# Varying a helical minibinder against a DUF479 protein

A histidine is the most distinctive residue of this site, offering a ring that can both pack against a partner and hydrogen-bond to it. It lies among arginines, glutamates and leucines on a mostly helical surface of the target, a DUF479 domain-containing protein from Oceanospirillales.

The target sequence, possibly a single domain, was: MNYLAHLALAGAQEKHRIGAFLGDFVKGPLRGEYDAGIEAGIRQHRAIDAHSDQDDQFTRCRLLLGKQHRRYSGIAIDILFDHLLARHWERFYAIDFNDFCERSYRELLAHKPLMPERARHFAERMQEHQILHSYYHRETLSLAINRTALRLREGDRLVALITPLETHYQALDREFLKLYPQLQSLASRLLFDPDQTEPG

The starting 84-residue minibinder was: MDSLFKKYKDSKLLLNIFKFVLFTAQELGIDDKDYKKAKKIVKKHGKKGNFKKIYKELNKVGEKSPKLRKALDRVFEDLEKRLQ

A model of the two together, with the target as the first chain:
Amino acid sequence: MNYLAHLALAGAQEKHRIGAFLGDFVKGPLRGEYDAGIEAGIRQHRAIDAHSDQDDQFTRCRLLLGKQHRRYSGIAIDILFDHLLARHWERFYAIDFNDFCERSYRELLAHKPLMPERARHFAERMQEHQILHSYYHRETLSLAINRTALRLREGDRLVALITPLETHYQALDREFLKLYPQLQSLASRLLFDPDQTEPG
Amino acid sequence: MDSLFKKYKDSKLLLNIFKFVLFTAQELGIDDKDYKKAKKIVKKHGKKGNFKKIYKELNKVGEKSPKLRKALDRVFEDLEKRLQ
């Protein structure tokens, strides 16, 4: 899953959302270097990605893109799923999509001092360029893929997936709609939030 | 390029496209001096909706800024493909 989905799957607690963001930047064992709620969010981020990688719906999406390069198809699907989440937002969440994005930027920027340098800079870029908002637009989906490809050793293989992604857009959308409620259920179980008791 | 700007009349979408150019240039490691120039161009003309002028002025900066040149090429070559 990518940035929007991880933030959304982290649920109602701000510290879980911060942890969900940090999951792309914090590597290795979690040893209490962060607040317990933040580390729970990091663990949930990691578990969501591990589950998605083994999921039948995710595998179907890889097959639709052509089973040539598992790593690159996974990256393309993750970017696509942030777009599809933004497009289907009201199906899954009561909070307004734009309000969710603005809250996310405020929360991430307020927590910059505890973040690794790479995470801090990316949070600033997310707000500056309105990255979460941009996922709504289908026209910018290929741009996000092209930008990501620039950092990859064989990025042309990722760019090549834009065509089958567009060809199979509706089938990929159907697989997303089956998968996302399962991810919501998994995320809730991993975070153990019974009636919003104190985070501990 | 005229057909691109005619097709994408939505000022929010066009502004987002230029923000993608700026972000792509940052990912490529653009020099801070060149980035500040590019950012000022987008901000100044984006407020007025002069998106064709943004494109022209960014290309001028790109003549002496390889990272901005590459970002512009990647973004607009992709968008031109999507029009076909």

All structures and binding effects here came from computation, and none from experiment. Each variant was built on the best design so far, the incumbent, and compared with it. Residues numbered above 120 belong to the target, and all others named belong to the binder.

## The far end of helix 5

The first variant combined L79F and R82K. The binder's Leu79 had packed on the target's Leu143, while Arg82 lay against Ile162 and formed a salt bridge with Glu166. The result was expected to be a weaker binder and was dropped. No reliable pose emerged, and the pair alone could not show which mutation was responsible.

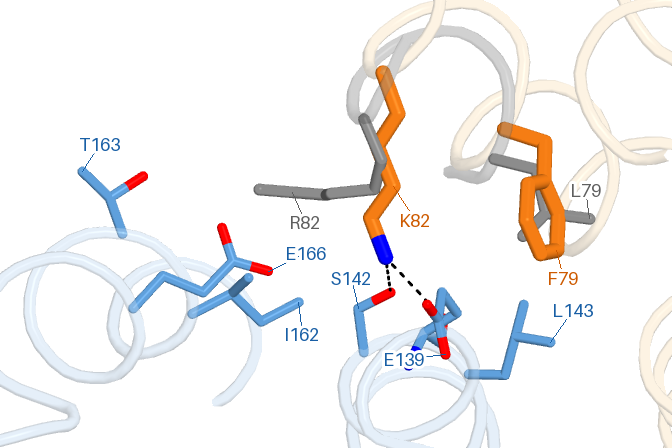
R82K and L79F near the target's Leu143, Ile162 and Glu166, with old side chains in gray, new ones in orange and target residues in blue. Each close-up shows one of several predicted models, with close polar atoms joined by dashes; a bond that most other predictions lack is treated as absent in the text.

R82S changed only the arginine that touched Ile162 and Glu166. This variant was also expected to bind more weakly, so Arg82 stayed. Serine merely grazed Ser142 and Glu166, and was probably too short to replace the arginine's interactions.

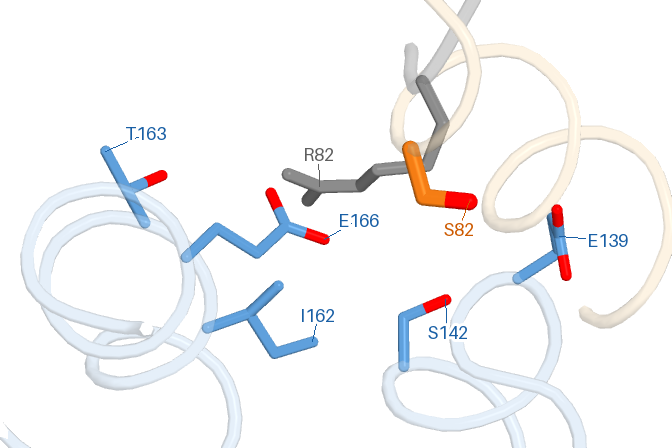
R82S beside the target's Ser142, Ile162 and Glu166.

## Along helix 2

L13N and Q26Y came together. Leu13 had rested on the target's His137 and Glu139, and Gln26 had packed on Arg125 and hydrogen-bonded to His129, the site's distinctive histidine. A much weaker binder was expected, and both mutations were discarded. The complex could not be modelled with confidence. Lost hydrophobic packing at 13 or crowding at 26 could each have contributed.

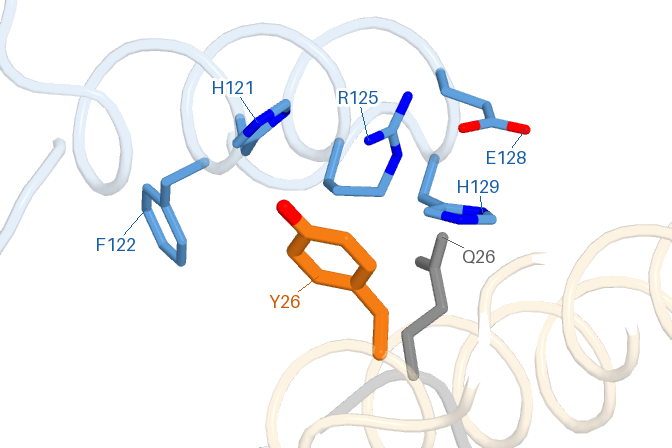
Q26Y near the target's His121, Arg125 and His129.

## Helix 5 against the target's leucines

L79F was then tried alone, replacing the leucine that packed on Leu143. The variant was expected to be a weaker binder and was set aside. Again there was no dependable pose, perhaps because the rigid ring fitted poorly where leucine had sat. This mutation was therefore enough to do harm without R82K.

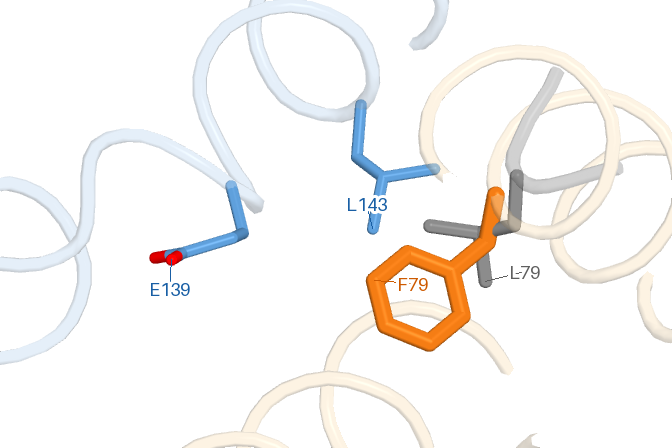
L79F beside the target's Glu139 and Leu143.

R74I replaced an arginine that had leaned on the target's Leu150. Expected to be a much stronger binder, this variant became the incumbent. Ile74 packed on Asn146. That shift hardly explained so large a gain, but a compact hydrocarbon may have suited this patch better than a flexible positive side chain, particularly with the target's Arg147 and Arg151 on the same helix.

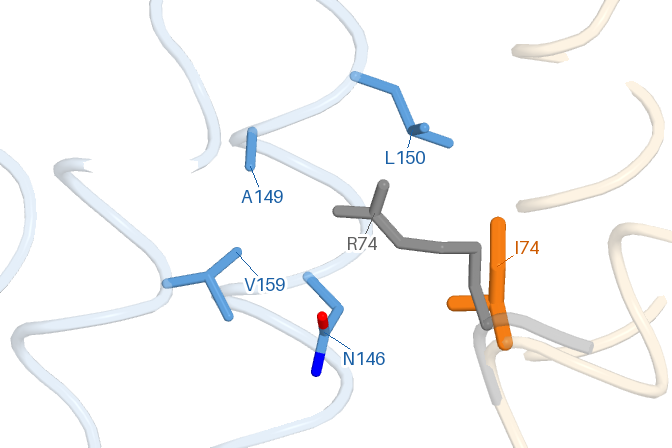
R74I among the target's Asn146, Ala149 and Leu150.

## The middle of helix 2

E27L replaced a glutamate that, in the incumbent, formed salt bridges with Arg125 and Arg151 and packed on Arg147 and Arg151. Binding was expected to be about the same, and Glu27 was retained. Leucine kept only the packing on Arg147, while the binder's Asn16 gained a hydrogen bond to Thr140. Exposed salt bridges often yield little net energy because water competes for both charges, which may explain the tolerance.

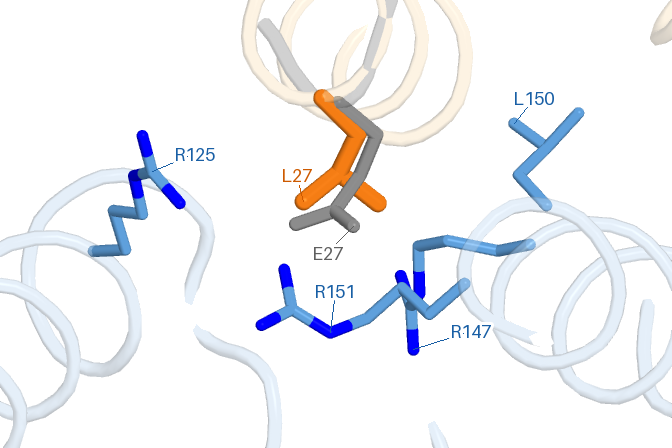
E27L near the target's Arg125, Arg147 and Arg151.

The next variant paired N16V with F23L. Asn16 had packed on Ser134, and Phe23 had sat among Phe122, Arg125, His129, Ile131 and Arg147. It was expected to be a stronger binder, and both mutations were carried forward. Val16 only brushed Ser134, His137 and Thr140, while Leu23 packed on His129 and Ile131. The binder's Leu22 now reached His129 and Glu27 reached Leu150, although Phe20 lost Ser134 and Arg147. The helix may have settled more comfortably, but neither mutation could be credited separately.

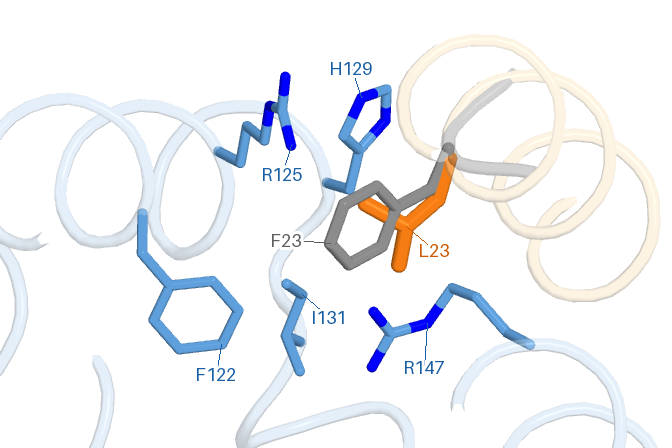
F23L among the target's Phe122, Arg125, His129, Ile131 and Arg147.

## The rim at Glu166

R82Q changed an arginine that by now only skimmed Arg138, Glu139, Ser142 and Glu166. The variant was expected to be a comparable binder and was not adopted. Gln82 hydrogen-bonded to Ser142 and the backbone of Glu139. Elsewhere Phe20 regained Arg147, and Leu79 lost Leu143. Glutamine may have had the reach that serine lacked, though it was also replacing a less engaged arginine.

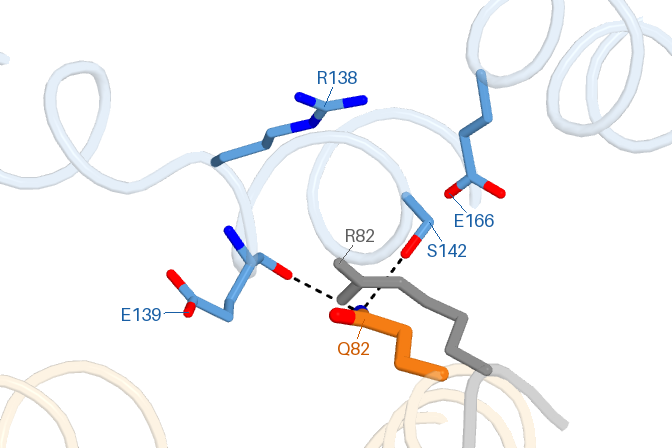
R82Q near the target's Glu139, Ser142 and Glu166.

## Helix 2 from Leu150 to Arg125

L28N substituted a polar amide for a leucine that packed on the target's Leu150. A weaker binder was expected, so the incumbent stood. Asn28 made no lasting contact, and neighbouring Glu27 lost its packing on Leu150 and Arg151, though Phe20 touched Arg147 again. Removing the hydrophobic partner of Leu150 probably loosened this edge.

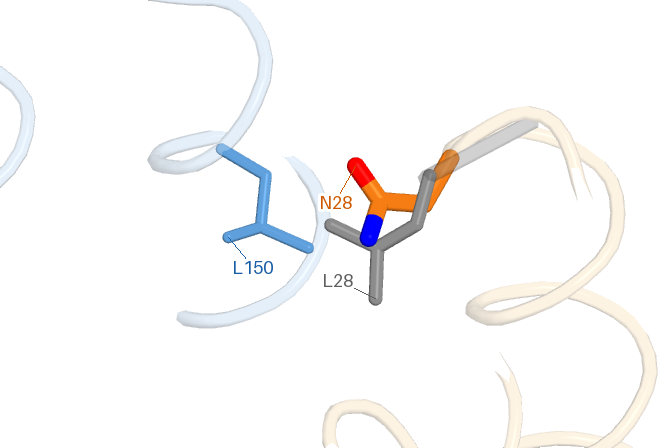
L28N beside the target's Leu150.

L23K altered the leucine resting on His129 and Ile131. This variant was expected to be a far weaker binder and was rejected. Lysine still packed on both residues and also on Arg147, but it brought its positive charge close to that arginine. Lys19 and Leu22 lost His129, while Gln26 shifted its packing from Arg125 to His129, which Tyr35 also now packed against. Repulsion and the cost of burying a charge were the likely causes, since uncharged phenylalanine and leucine had both been accommodated.

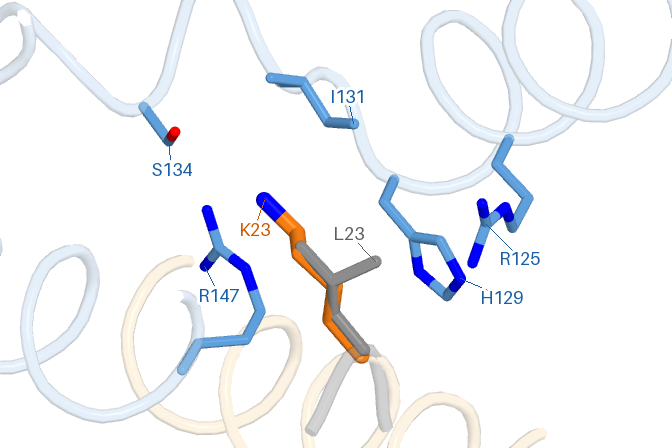
L23K near the target's His129, Ile131 and Arg147.

Q26E changed the glutamine that packed on Arg125 and hydrogen-bonded to His129. The variant was expected to be a stronger binder and took over as the incumbent. Glu26 kept the packing, added a salt bridge to Arg125 and hydrogen-bonded to His121. The binder's Tyr35 traded its hydrogen bond to Glu128 for bonding and packing with Arg125, Arg82 packed on Glu166, and Asp78 lost Leu143. Glutamate probably helped by supplying a complementary charge with almost no change of shape.

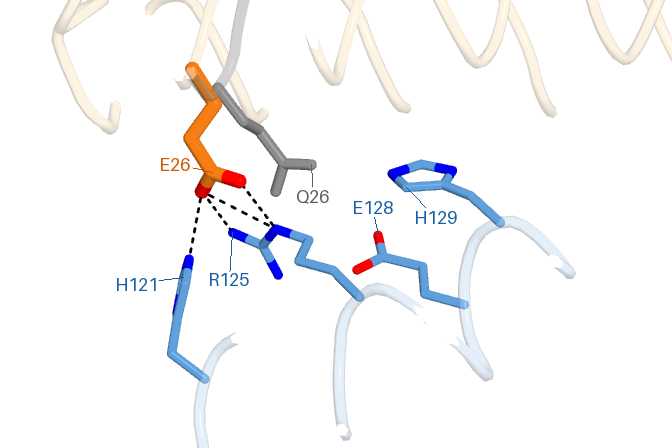
Q26E near the target's His121, Arg125 and His129.

## The periphery of the interface

I30A, in a loop, came with N59S, in helix 4. Neither original residue had touched the target consistently. Expected binding was essentially unchanged, and neither mutation was kept. The replacements also stayed clear of the target, which probably explained the result, although Arg82 picked up packing on Ser142.

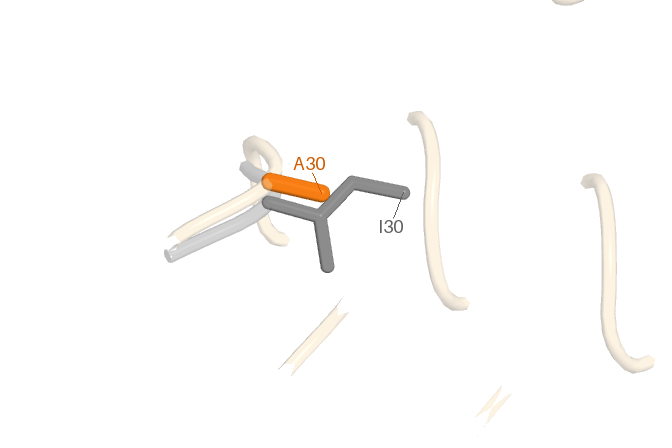
I30A, with no target residue close enough to be drawn.

V16F and I74M altered a valine that now packed on Ser134 and an isoleucine that packed on Asn146 and Leu150. The pair was expected to give an equivalent binder, leaving the incumbent in place. Phe16 spread over Gln130, His133, Ser134 and His137, whereas Met74 held only Leu150. A gain and a loss may have cancelled, or both positions may simply have accepted another nonpolar residue.

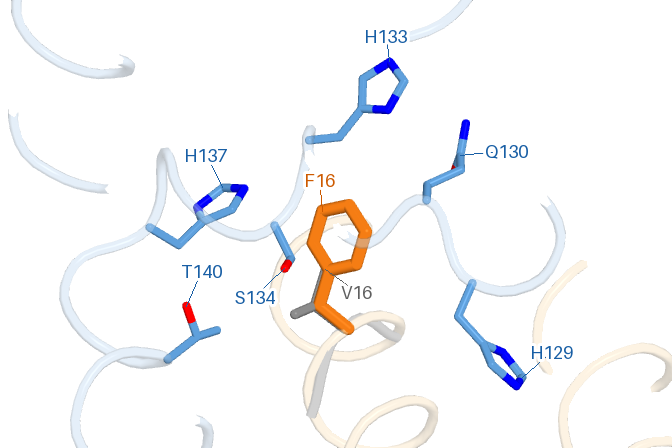
V16F near the target's Gln130, His133, Ser134 and His137.

K12D reversed the charge of a helix 2 residue that had no steady contact with the target. The variant was expected to be neither a stronger nor a weaker binder, and Lys12 remained. Aspartate found no partner either, suggesting that charge mattered little there.

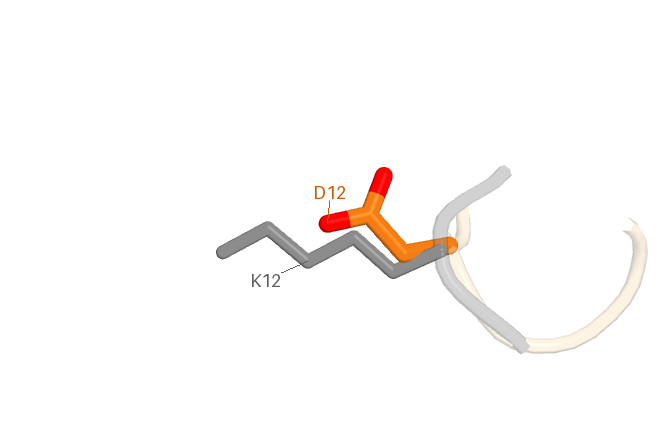
K12D, with no target residue near enough to appear.

D32E lengthened an acidic side chain in helix 3 that had not engaged the target. A similar binder was expected, and the mutation was not taken up. Glu32 likewise made no steady contact, so the extra methylene presumably had nothing to act on.

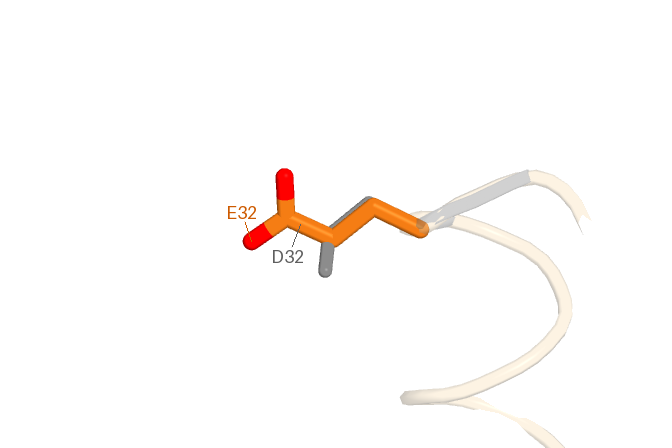
D32E, shown without any nearby target residue.

## The resulting design

The best design overall carried N16V, F23L, Q26E and R74I. It was expected to be a much stronger binder than the starting design, and its interface was predicted with confidence.

Its sequence was: MDSLFKKYKDSKLLLVIFKFVLLTAEELGIDDKDYKKAKKIVKKHGKKGNFKKIYKELNKVGEKSPKLRKALDIVFEDLEKRLQ

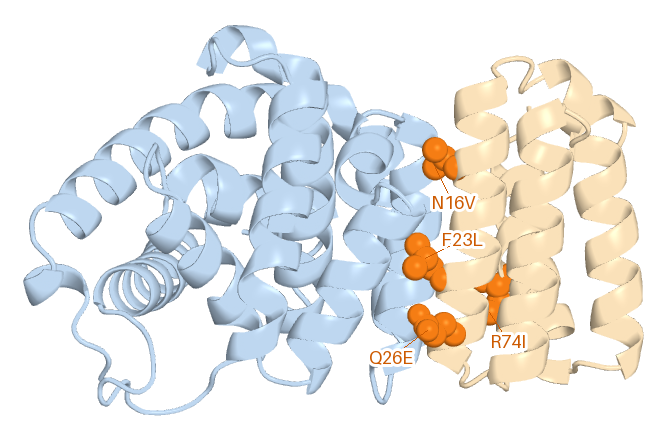
The whole final complex, with the target in pale blue, the binder in pale orange and side chains that differ from the start as orange spheres.

## What this target wants

The predictions favored a nonpolar core on the binder's helices 2 and 5: leucine at 23 against the target's His129 and Ile131, leucine at 28 against Leu150, isoleucine at 74 against Asn146 and Leu150, and leucine at 79 against Leu143. Phe20 and Val75 also packed on Leu143, though neither was varied. Position 16 accommodated valine or phenylalanine, each tested alongside another mutation.

Around that core, the predictions favored glutamate at 26, facing Arg125 and His121, and a polar side chain with some reach, arginine or glutamine, at 82. Tyr35, Lys39 and Asp78 supplied further polar contacts but went untested. The charge at 27 appeared dispensable, and the mutations at 12, 30, 32 and 59 made little predicted difference.

The choices to avoid, by these predictions, were lysine at 23, arginine at 74, asparagine at 28, phenylalanine at 79, serine at 82, and the combination of L13N with Q26Y.